Q: The target is a cyclophilin TM1367-like domain-containing protein from the TACK group of archaea, possibly just one domain of it, and the binder is a nanobody.

Target sequence: MKRLRVYTKATGFVEIELLYDRNPKTVNAVLRVLPIESMALRWGDEVYFEVPVYIEKENAQEIVEKGDVAYWDTGHCICIFFGPTPATMRDEIRAAEPVNVFGRVIGDPEVFRRVRSGDKIRLELVRS

Starting nanobody: EVQLVESGGGLVQAGGSLRLSCVASGIDISLDTIAWYRQPPGNERDWVATILSRVSIYADSVKGRFTVSRDNAKNTLYLQMNSLEPEDTATYYCWDFSNEIWGQGTLVTVSS

Modelled complex:
């Protein structure tokens, strides 16, 4: 079973399990462009970064869970959610628009709170 | 030192328009995420609008009426507010996600 890992200086390596059954086209599109190097940005308890992926909404959802990793088609970004965003209304985690959830952080997603806008971010395939 | 300075608030009749400005110094707004928030009297601050990367996003309550934009050469974020309603009455603030800094705010009062 394939896993990804994301690296920043603030977090070190963090592994991501792929949720192939949810958004398989999105998983495949991301895999085709690895490794990705980009620049992290913050939006509340979300880290997002531009990626060279150009697909549309698949099984997109607006309400996500802590640790979800998703693709936002309008901005061509991968998003990592670890808590409320500015769009959050109550005890939910709400994306700016419906997103294709394709992964889940393995371990404690709170580590992404250490990431600042401007931090380099790298996403790559982990081989076992 | 990072500073955000809002301006353009005032008293306006319902149905009217205002344009708010948020001038940033000490940062480059093209390299950061800066958002508009508002605080109605006696309430908490609510998110209004943000430019994420190159896409403008809005709270449901303002979609179709408000437009966020930026001028990178002037290091300024704008909020064009049209079809104003009394419930838009609030102090409007900029927030910088990287530095966690608020501006001082600008008061908008919409009368019926």
């Amino acid at each position: 079973m394939k896993r990804l890992r994301v690296y920043t200086k603030a977090t070190g390596f963090v592994e991501i399990e792929l949720l192939y059954d949810r958004n398989p086209k999105t998983v495949n599109a991301v895999l085709r462009v690895l490794p990705i190097e980009s620049m992290a940005l913050r939006w509340g308890d979300e880290v997002y970064f531009e990626v060279p992926v150009y697909i549309e909404k698949e099984n997109a959802q607006e309400i996500v869970e802590k640790g979800d990793v998703a693709y936002w088609d309008t901005g061509h970004c991968i998003c990592i959610f670890f808590g409320p965003t500015p769009a959050t209304m109550r005890d939910e985690i709400r994306a700016a628009e419906p997103v294709n959830v394709f992964g889940r952080v393995i371990g404690d997603p709170e580590v992404f709170r250490r990431v600042r806008s401007g931090d380099k971010i790298r996403l790559e395939l982990v081989r076992s | 030192e990072v500073q955000l300075v809002e301006s353009g608030g005032g008293l306006v009749q319902a149905g009217g328009s205002l344009r708010l400005s948020c001038v940033a110094s000490g940062i480059d707004i093209s390299l950061d995420t800066i958002a508009w928030y508002r605080q109605p009297p006696g309430n908490e601050r609510d998110w209004v609008a943000t430019i994420l990367s190159r896409v403008s996003i809005y709270a449901d309550s303002v979609k179709g009426r408000f437009t966020v934009s930026r001028d990178n050469a002037k290091n300024t974020l704008y909020l064009q507010m049209n079809s104003l309603e009394p419930e838009d009455t609030a102090t409007y603030y900029c927030w910088d996600f990287s530095n966690e800094i608020w501006g001082q705010g600008t008061l908008v009062t919409v009368s019926s």

Where do they meet?

A: The site is mostly strands and loops, including the target's aromatic Trp43, Tyr48 and Trp72 and its acidic Glu50. All structures and binding outcomes here are computed predictions, not assay measurements. Numbering runs sequentially along each chain, without an antibody scheme.

The binder's framework Trp47, CDR2 Leu52 and Ile57, and CDR3 Phe97 all rest against target Trp43. Hydrogen bonds from all three CDRs and a salt bridge from CDR2 add polar contacts.

Q: What does D32T/T50R do?

A: It is predicted to diminish binding sharply. Beforehand, binder Asp32 in CDR1 only grazes target Ser117, while Thr50 in CDR2 hydrogen-bonds to target Trp43. The variant cannot be placed reliably on the target. A long, charged arginine may not fit where threonine does, but neither replacement is tested alone.

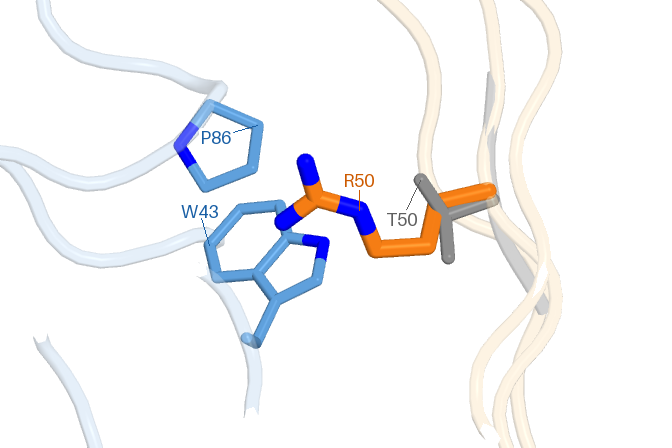
T50R overlaid on the earlier pose near target Trp43 and Pro86, with the old side chain gray, the new one orange and target residues blue. Only one of the repeated predictions is pictured each time, with dashes for its possible hydrogen bonds; the text goes by what most predictions agree on, which may be fewer bonds.

Q: And R54K/I57N, both in CDR2?

A: This pair is predicted to be very harmful. Binder Arg54 forms a salt bridge with target Glu50, and Ile57 lies against target Trp43 and Ala96. Lysine keeps the charge with a different geometry, and asparagine makes a hydrophobic position polar. Either could matter, and no dependable binding arrangement emerges to distinguish them.

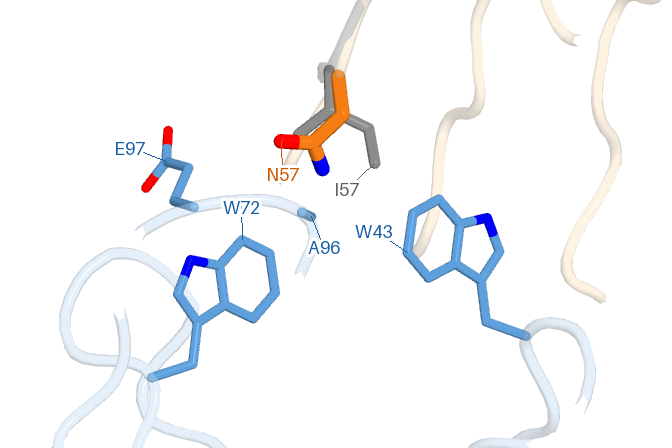
I57N overlaid on the earlier pose, with target Trp43, Trp72, Ala96 and Glu97.

Q: What about F97Y in CDR3?

A: It is predicted to diminish binding greatly. Binder Phe97 sits against target Trp43, Gly44 and Pro86. Tyrosine keeps these neighbors and adds Arg42, so the contacts do not explain the loss. Its hydroxyl may be costly to bury.

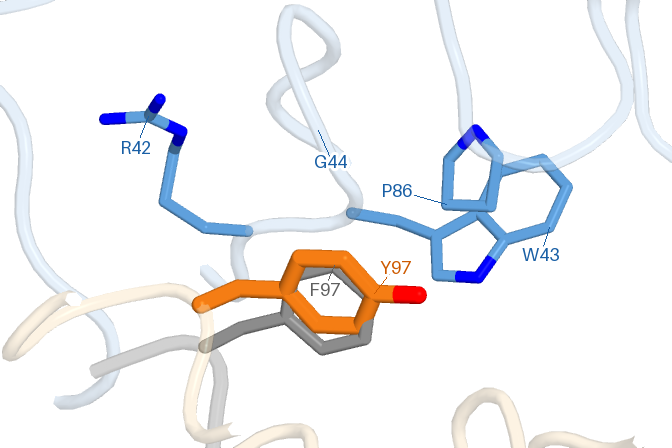
F97Y with target Arg42, Trp43, Gly44 and Pro86.

Q: How does S53L fare?

A: It is predicted to boost binding and becomes the running best. Ser53 in CDR2 hydrogen-bonds to target Glu50, whereas leucine nestles against target Leu41, Tyr48 and Glu50. Binder Thr33 also gains a hydrogen bond to the target's Arg42 backbone, and binder Thr50 now packs against Trp43. The broader nonpolar contact plausibly outweighs the lost bond.

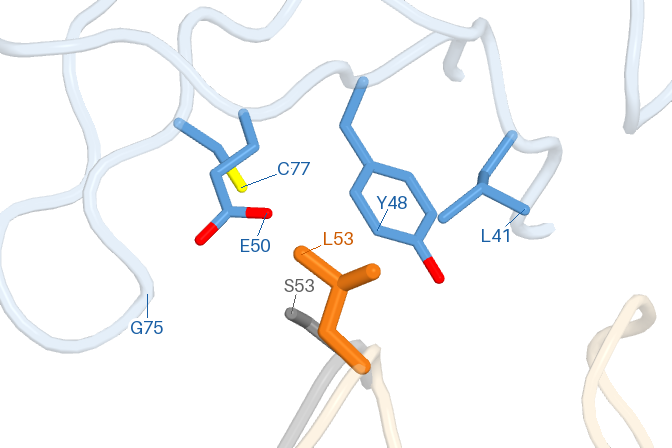
S53L with target Leu41, Tyr48 and Glu50.

Q: What happens with I57V/N99D on top of that?

A: The pair is predicted to be helpful, and both replacements join the running best. At binder position 57, the shorter valine keeps target Ala96 but leaves Trp43. Neither asparagine nor aspartate at CDR3 position 99 holds a lasting target contact. The contacts do not explain the gain, and neither replacement can take sole credit.

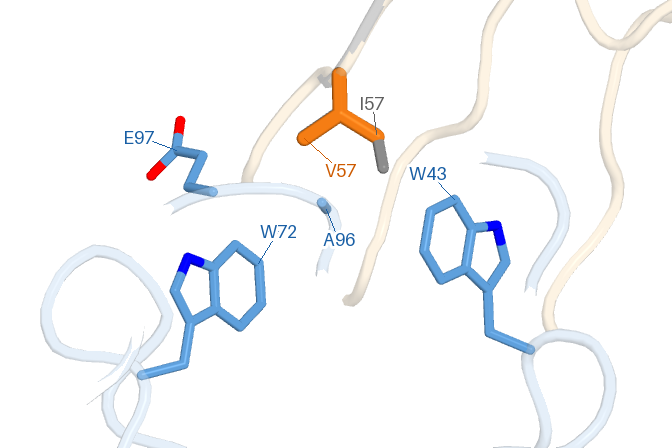
I57V with target Trp43, Trp72, Ala96 and Glu97.

Q: And V57S?

A: That is predicted to be very harmful. The binder's valine rests on target Ala96, which serine hardly reaches. This suggests that the position needs a nonpolar side chain large enough to maintain the contact.

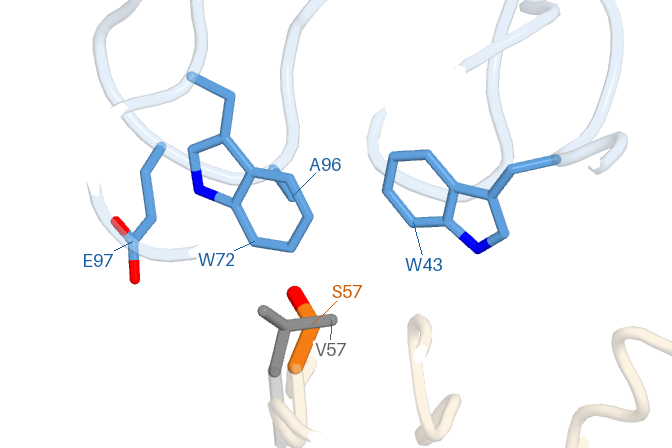
V57S with target Trp43, Trp72, Ala96 and Glu97.

Q: What comes of D32G/L53F?

A: It is predicted to diminish binding steeply. Binder Leu53 meets target Leu41, Tyr48 and Glu50, but phenylalanine retains only Glu50. Binder Asp32 brushes target Leu41 and Ser117, and glycine brushes only Leu41. A poorly fitting ring, a more flexible CDR1, or both could be responsible.

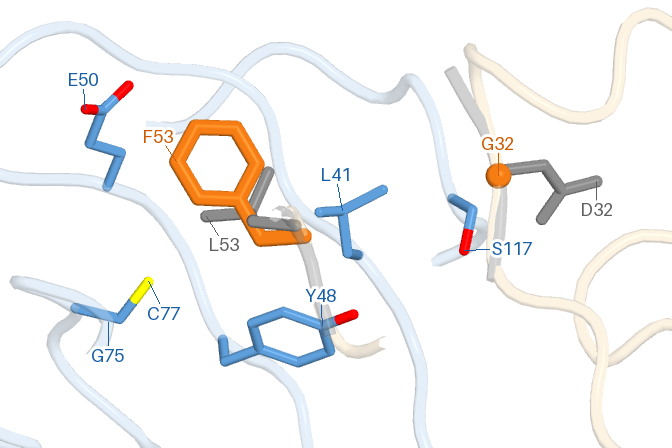
D32G/L53F with target Leu41, Tyr48, Glu50 and Ser117.

Q: What does L31Q do in CDR1?

A: It is predicted to be harmless, leaving binding about the same, and the running best keeps leucine. Binder Leu31 leans on target Met39, while glutamine merely skims target Leu41. The Met39 contact therefore seems to contribute little.

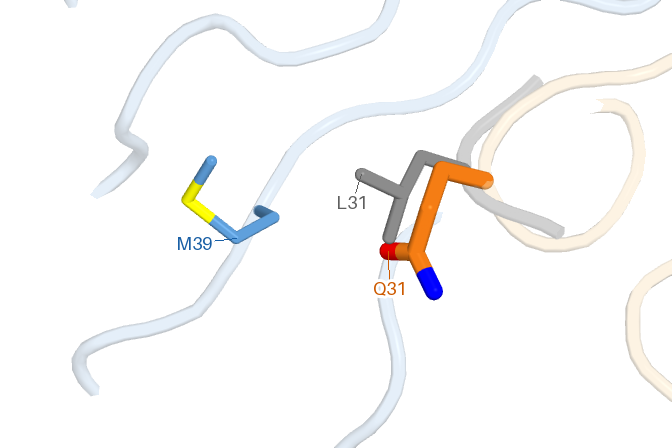
L31Q with target Met39.

Q: How about F97E?

A: This replacement is predicted to be harmful. In the running best, Phe97 covers target Arg42, Trp43, Gly44 and Pro86. Glutamate packs only against Trp43 and hydrogen-bonds to the Gly44 backbone. Binder Val57 gains contact with the target's own Glu97, but binder Thr50 loses its hydrogen bond to Trp43. The new contacts apparently cannot make up for the ring.

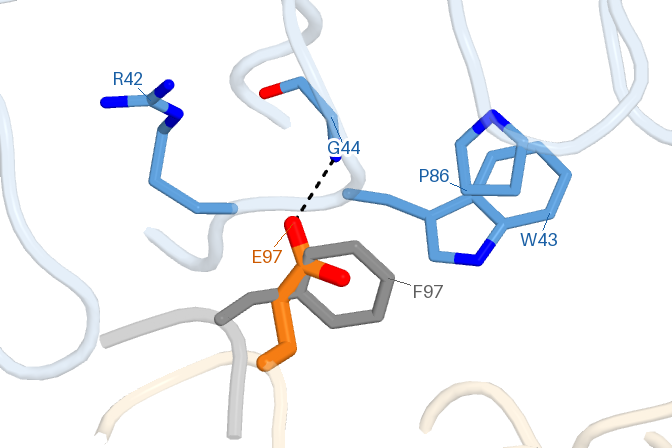
F97E with target Arg42, Trp43, Gly44 and Pro86.

Q: And F97Y, now on this running best?

A: Again it is predicted to diminish binding greatly. Tyrosine retains phenylalanine's neighbors and adds a hydrogen bond to target Trp43, while binder Leu53 loses contact with target Glu50. The hydroxyl may shift how the binder sits, so an extra hydrogen bond need not mean a better interface.

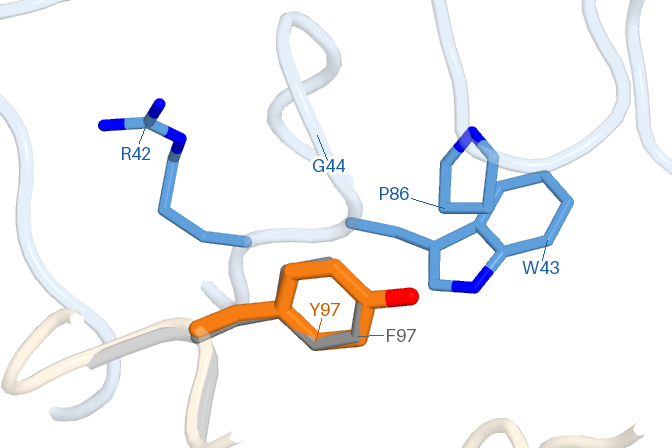
F97Y beside target Arg42, Trp43, Gly44 and Pro86.

Q: What about F97D?

A: It is predicted to diminish binding. Aspartate touches target Arg42 and Trp43 and hydrogen-bonds to the Gly44 backbone, but gives up Pro86. Binder Leu53 also parts from target Glu50. As with glutamate, a carboxylate seems a poor substitute for a flat, nonpolar ring.

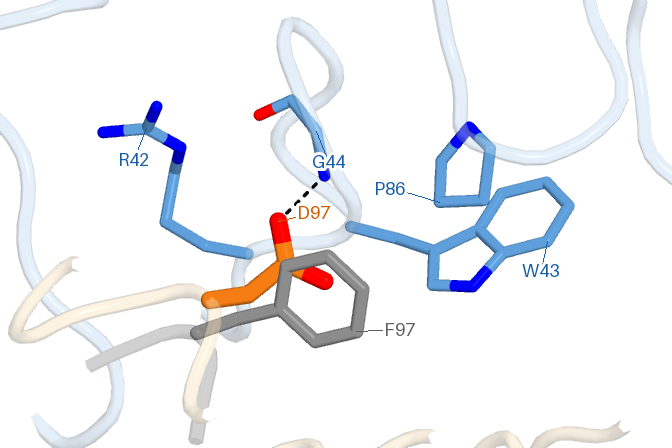
F97D with target Arg42, Trp43, Gly44 and Pro86.

Q: What does L53F do by itself?

A: It is predicted to be harmful, though less so than with D32G, which suggests that the glycine adds its own cost in that pair. Phenylalanine keeps target Leu41 and Glu50, but packing against Tyr48 gives way to a hydrogen bond from the binder's backbone. Leucine's smaller, branched shape probably fits better.

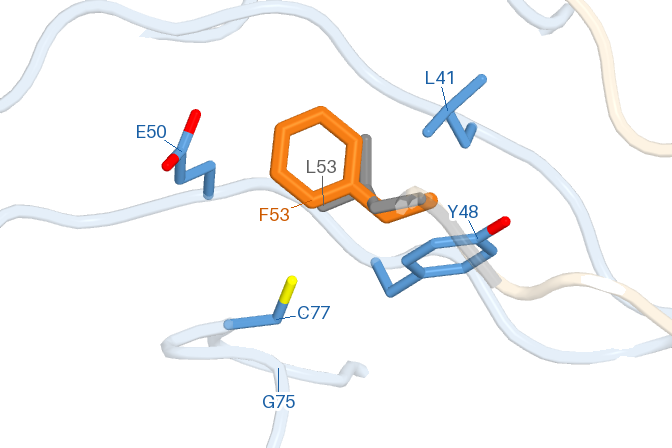
L53F with target Leu41, Tyr48 and Glu50.

Q: How does V55Q in CDR2 turn out?

A: It is predicted to be very harmful. Valine and glutamine both lie against target Trp72 and Thr74, so the contacts alone offer no explanation. Holding a polar amide against tryptophan may cost it favorable interactions with water.

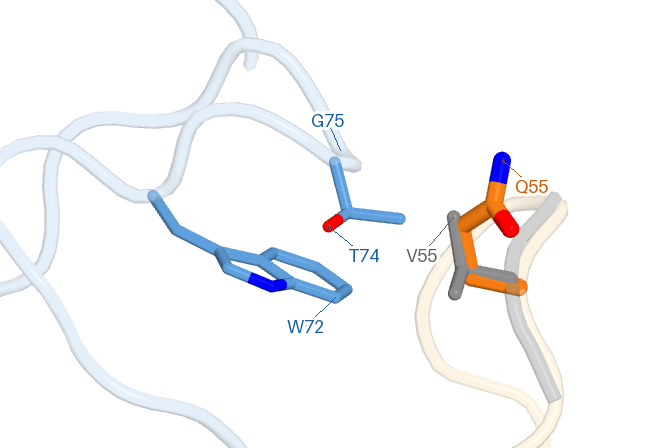
V55Q with target Trp72, Thr74 and Gly75.

Q: And S98N in CDR3?

A: It is predicted to boost binding and enters the running best. Binder Ser98 by now only brushes target Arg116 and Ser117. Asn98 packs against both, hydrogen-bonds through its own backbone to Arg116, and bonds to the backbone of Ser117. Binder Asp99 also gains a salt bridge with Arg116. The longer amide side chain appears to secure CDR3 against this target loop, bringing the earlier N99D replacement into play.

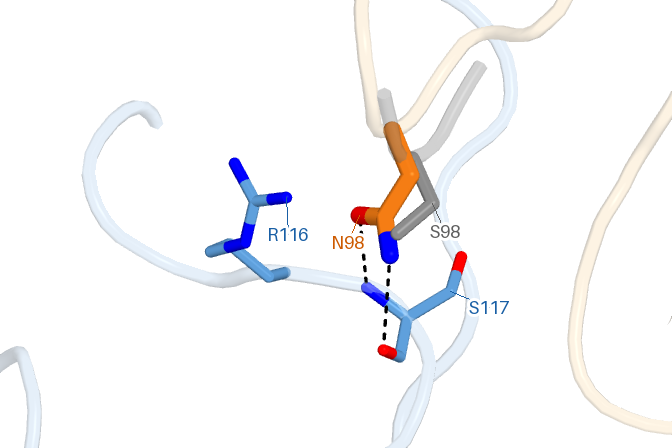
S98N with target Arg116 and Ser117.

Q: What is the effect of D32W/L52K?

A: The pair is predicted to diminish binding. Where binder Asp32 makes only glancing contact, tryptophan rests on target Ser117 and Gly118. Binder Lys52 keeps leucine's contacts with target Trp43, Tyr48 and Trp72 and adds a salt bridge to Glu46. Burying a charge among aromatic rings may outweigh these gains, but the tryptophan could also be responsible.

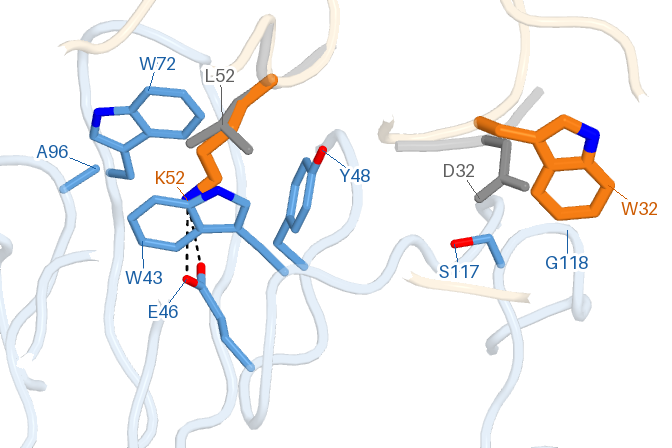
D32W/L52K with target Trp43, Glu46, Tyr48, Trp72, Ser117 and Gly118.

Q: What about T33W in CDR1?

A: It is predicted to be very harmful. Binder Thr33 hydrogen-bonds to target Tyr48 and the Arg42 backbone, and with tryptophan there is no reliable placement of the binder. The bulky ring probably both removes those bonds and crowds the interface.

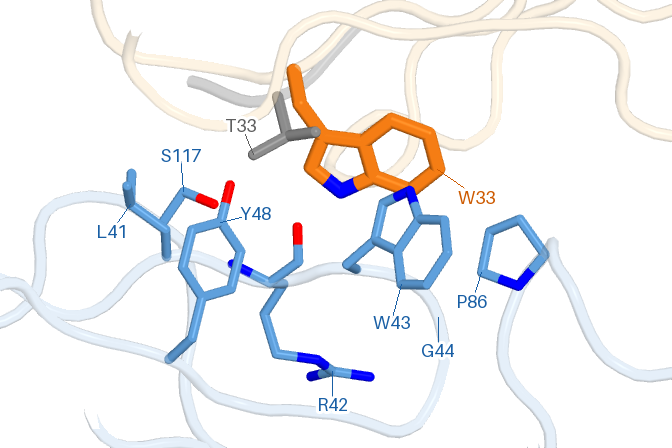
T33W overlaid on the earlier pose, with target Arg42, Trp43 and Tyr48.

Q: Which design is best overall?

A: The one carrying S53L/I57V/S98N/N99D. Together these replacements are predicted to boost binding greatly over the start, and the interface is modelled with confidence.

Its sequence is: EVQLVESGGGLVQAGGSLRLSCVASGIDISLDTIAWYRQPPGNERDWVATILLRVSVYADSVKGRFTVSRDNAKNTLYLQMNSLEPEDTATYYCWDFNDEIWGQGTLVTVSS

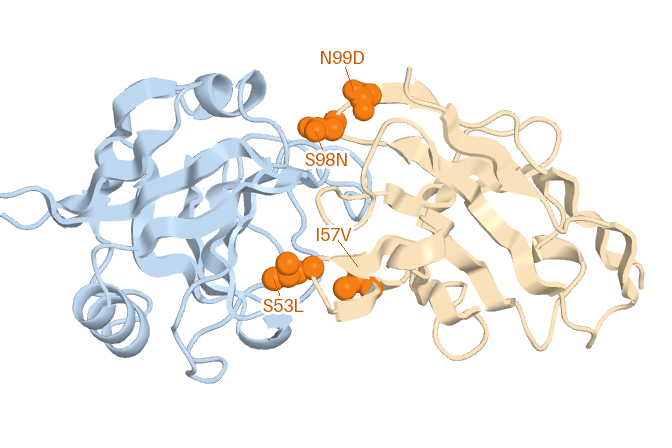
The whole final complex, with the target pale blue, the binder pale orange and the side chains changed from the start as orange spheres.

Q: So what does this target want from a binder?

A: The predictions favor nonpolar side chains over the target's Trp43, Tyr48 and Trp72 and their surroundings. On the binder, that means Trp47 and Leu52, leucine at 53, valine at 55 and 57, and phenylalanine at 97. Polar contacts complete the fit: small Thr33 and Thr50 supply hydrogen bonds, Arg54 pairs with target Glu50, and Asn98 and Asp99 engage the target's Arg116 and Ser117 loop. The case for binder positions 47, 50, 52 and 54 rests only on contacts or paired replacements, while position 31 tolerates glutamine.

The predictions disfavor polar replacements at binder positions 55 and 57, phenylalanine at 53, tryptophan at 33, and tyrosine or an acid at 97. Less certainly, they also argue against glycine at 32 and a positive charge at 50 or 52.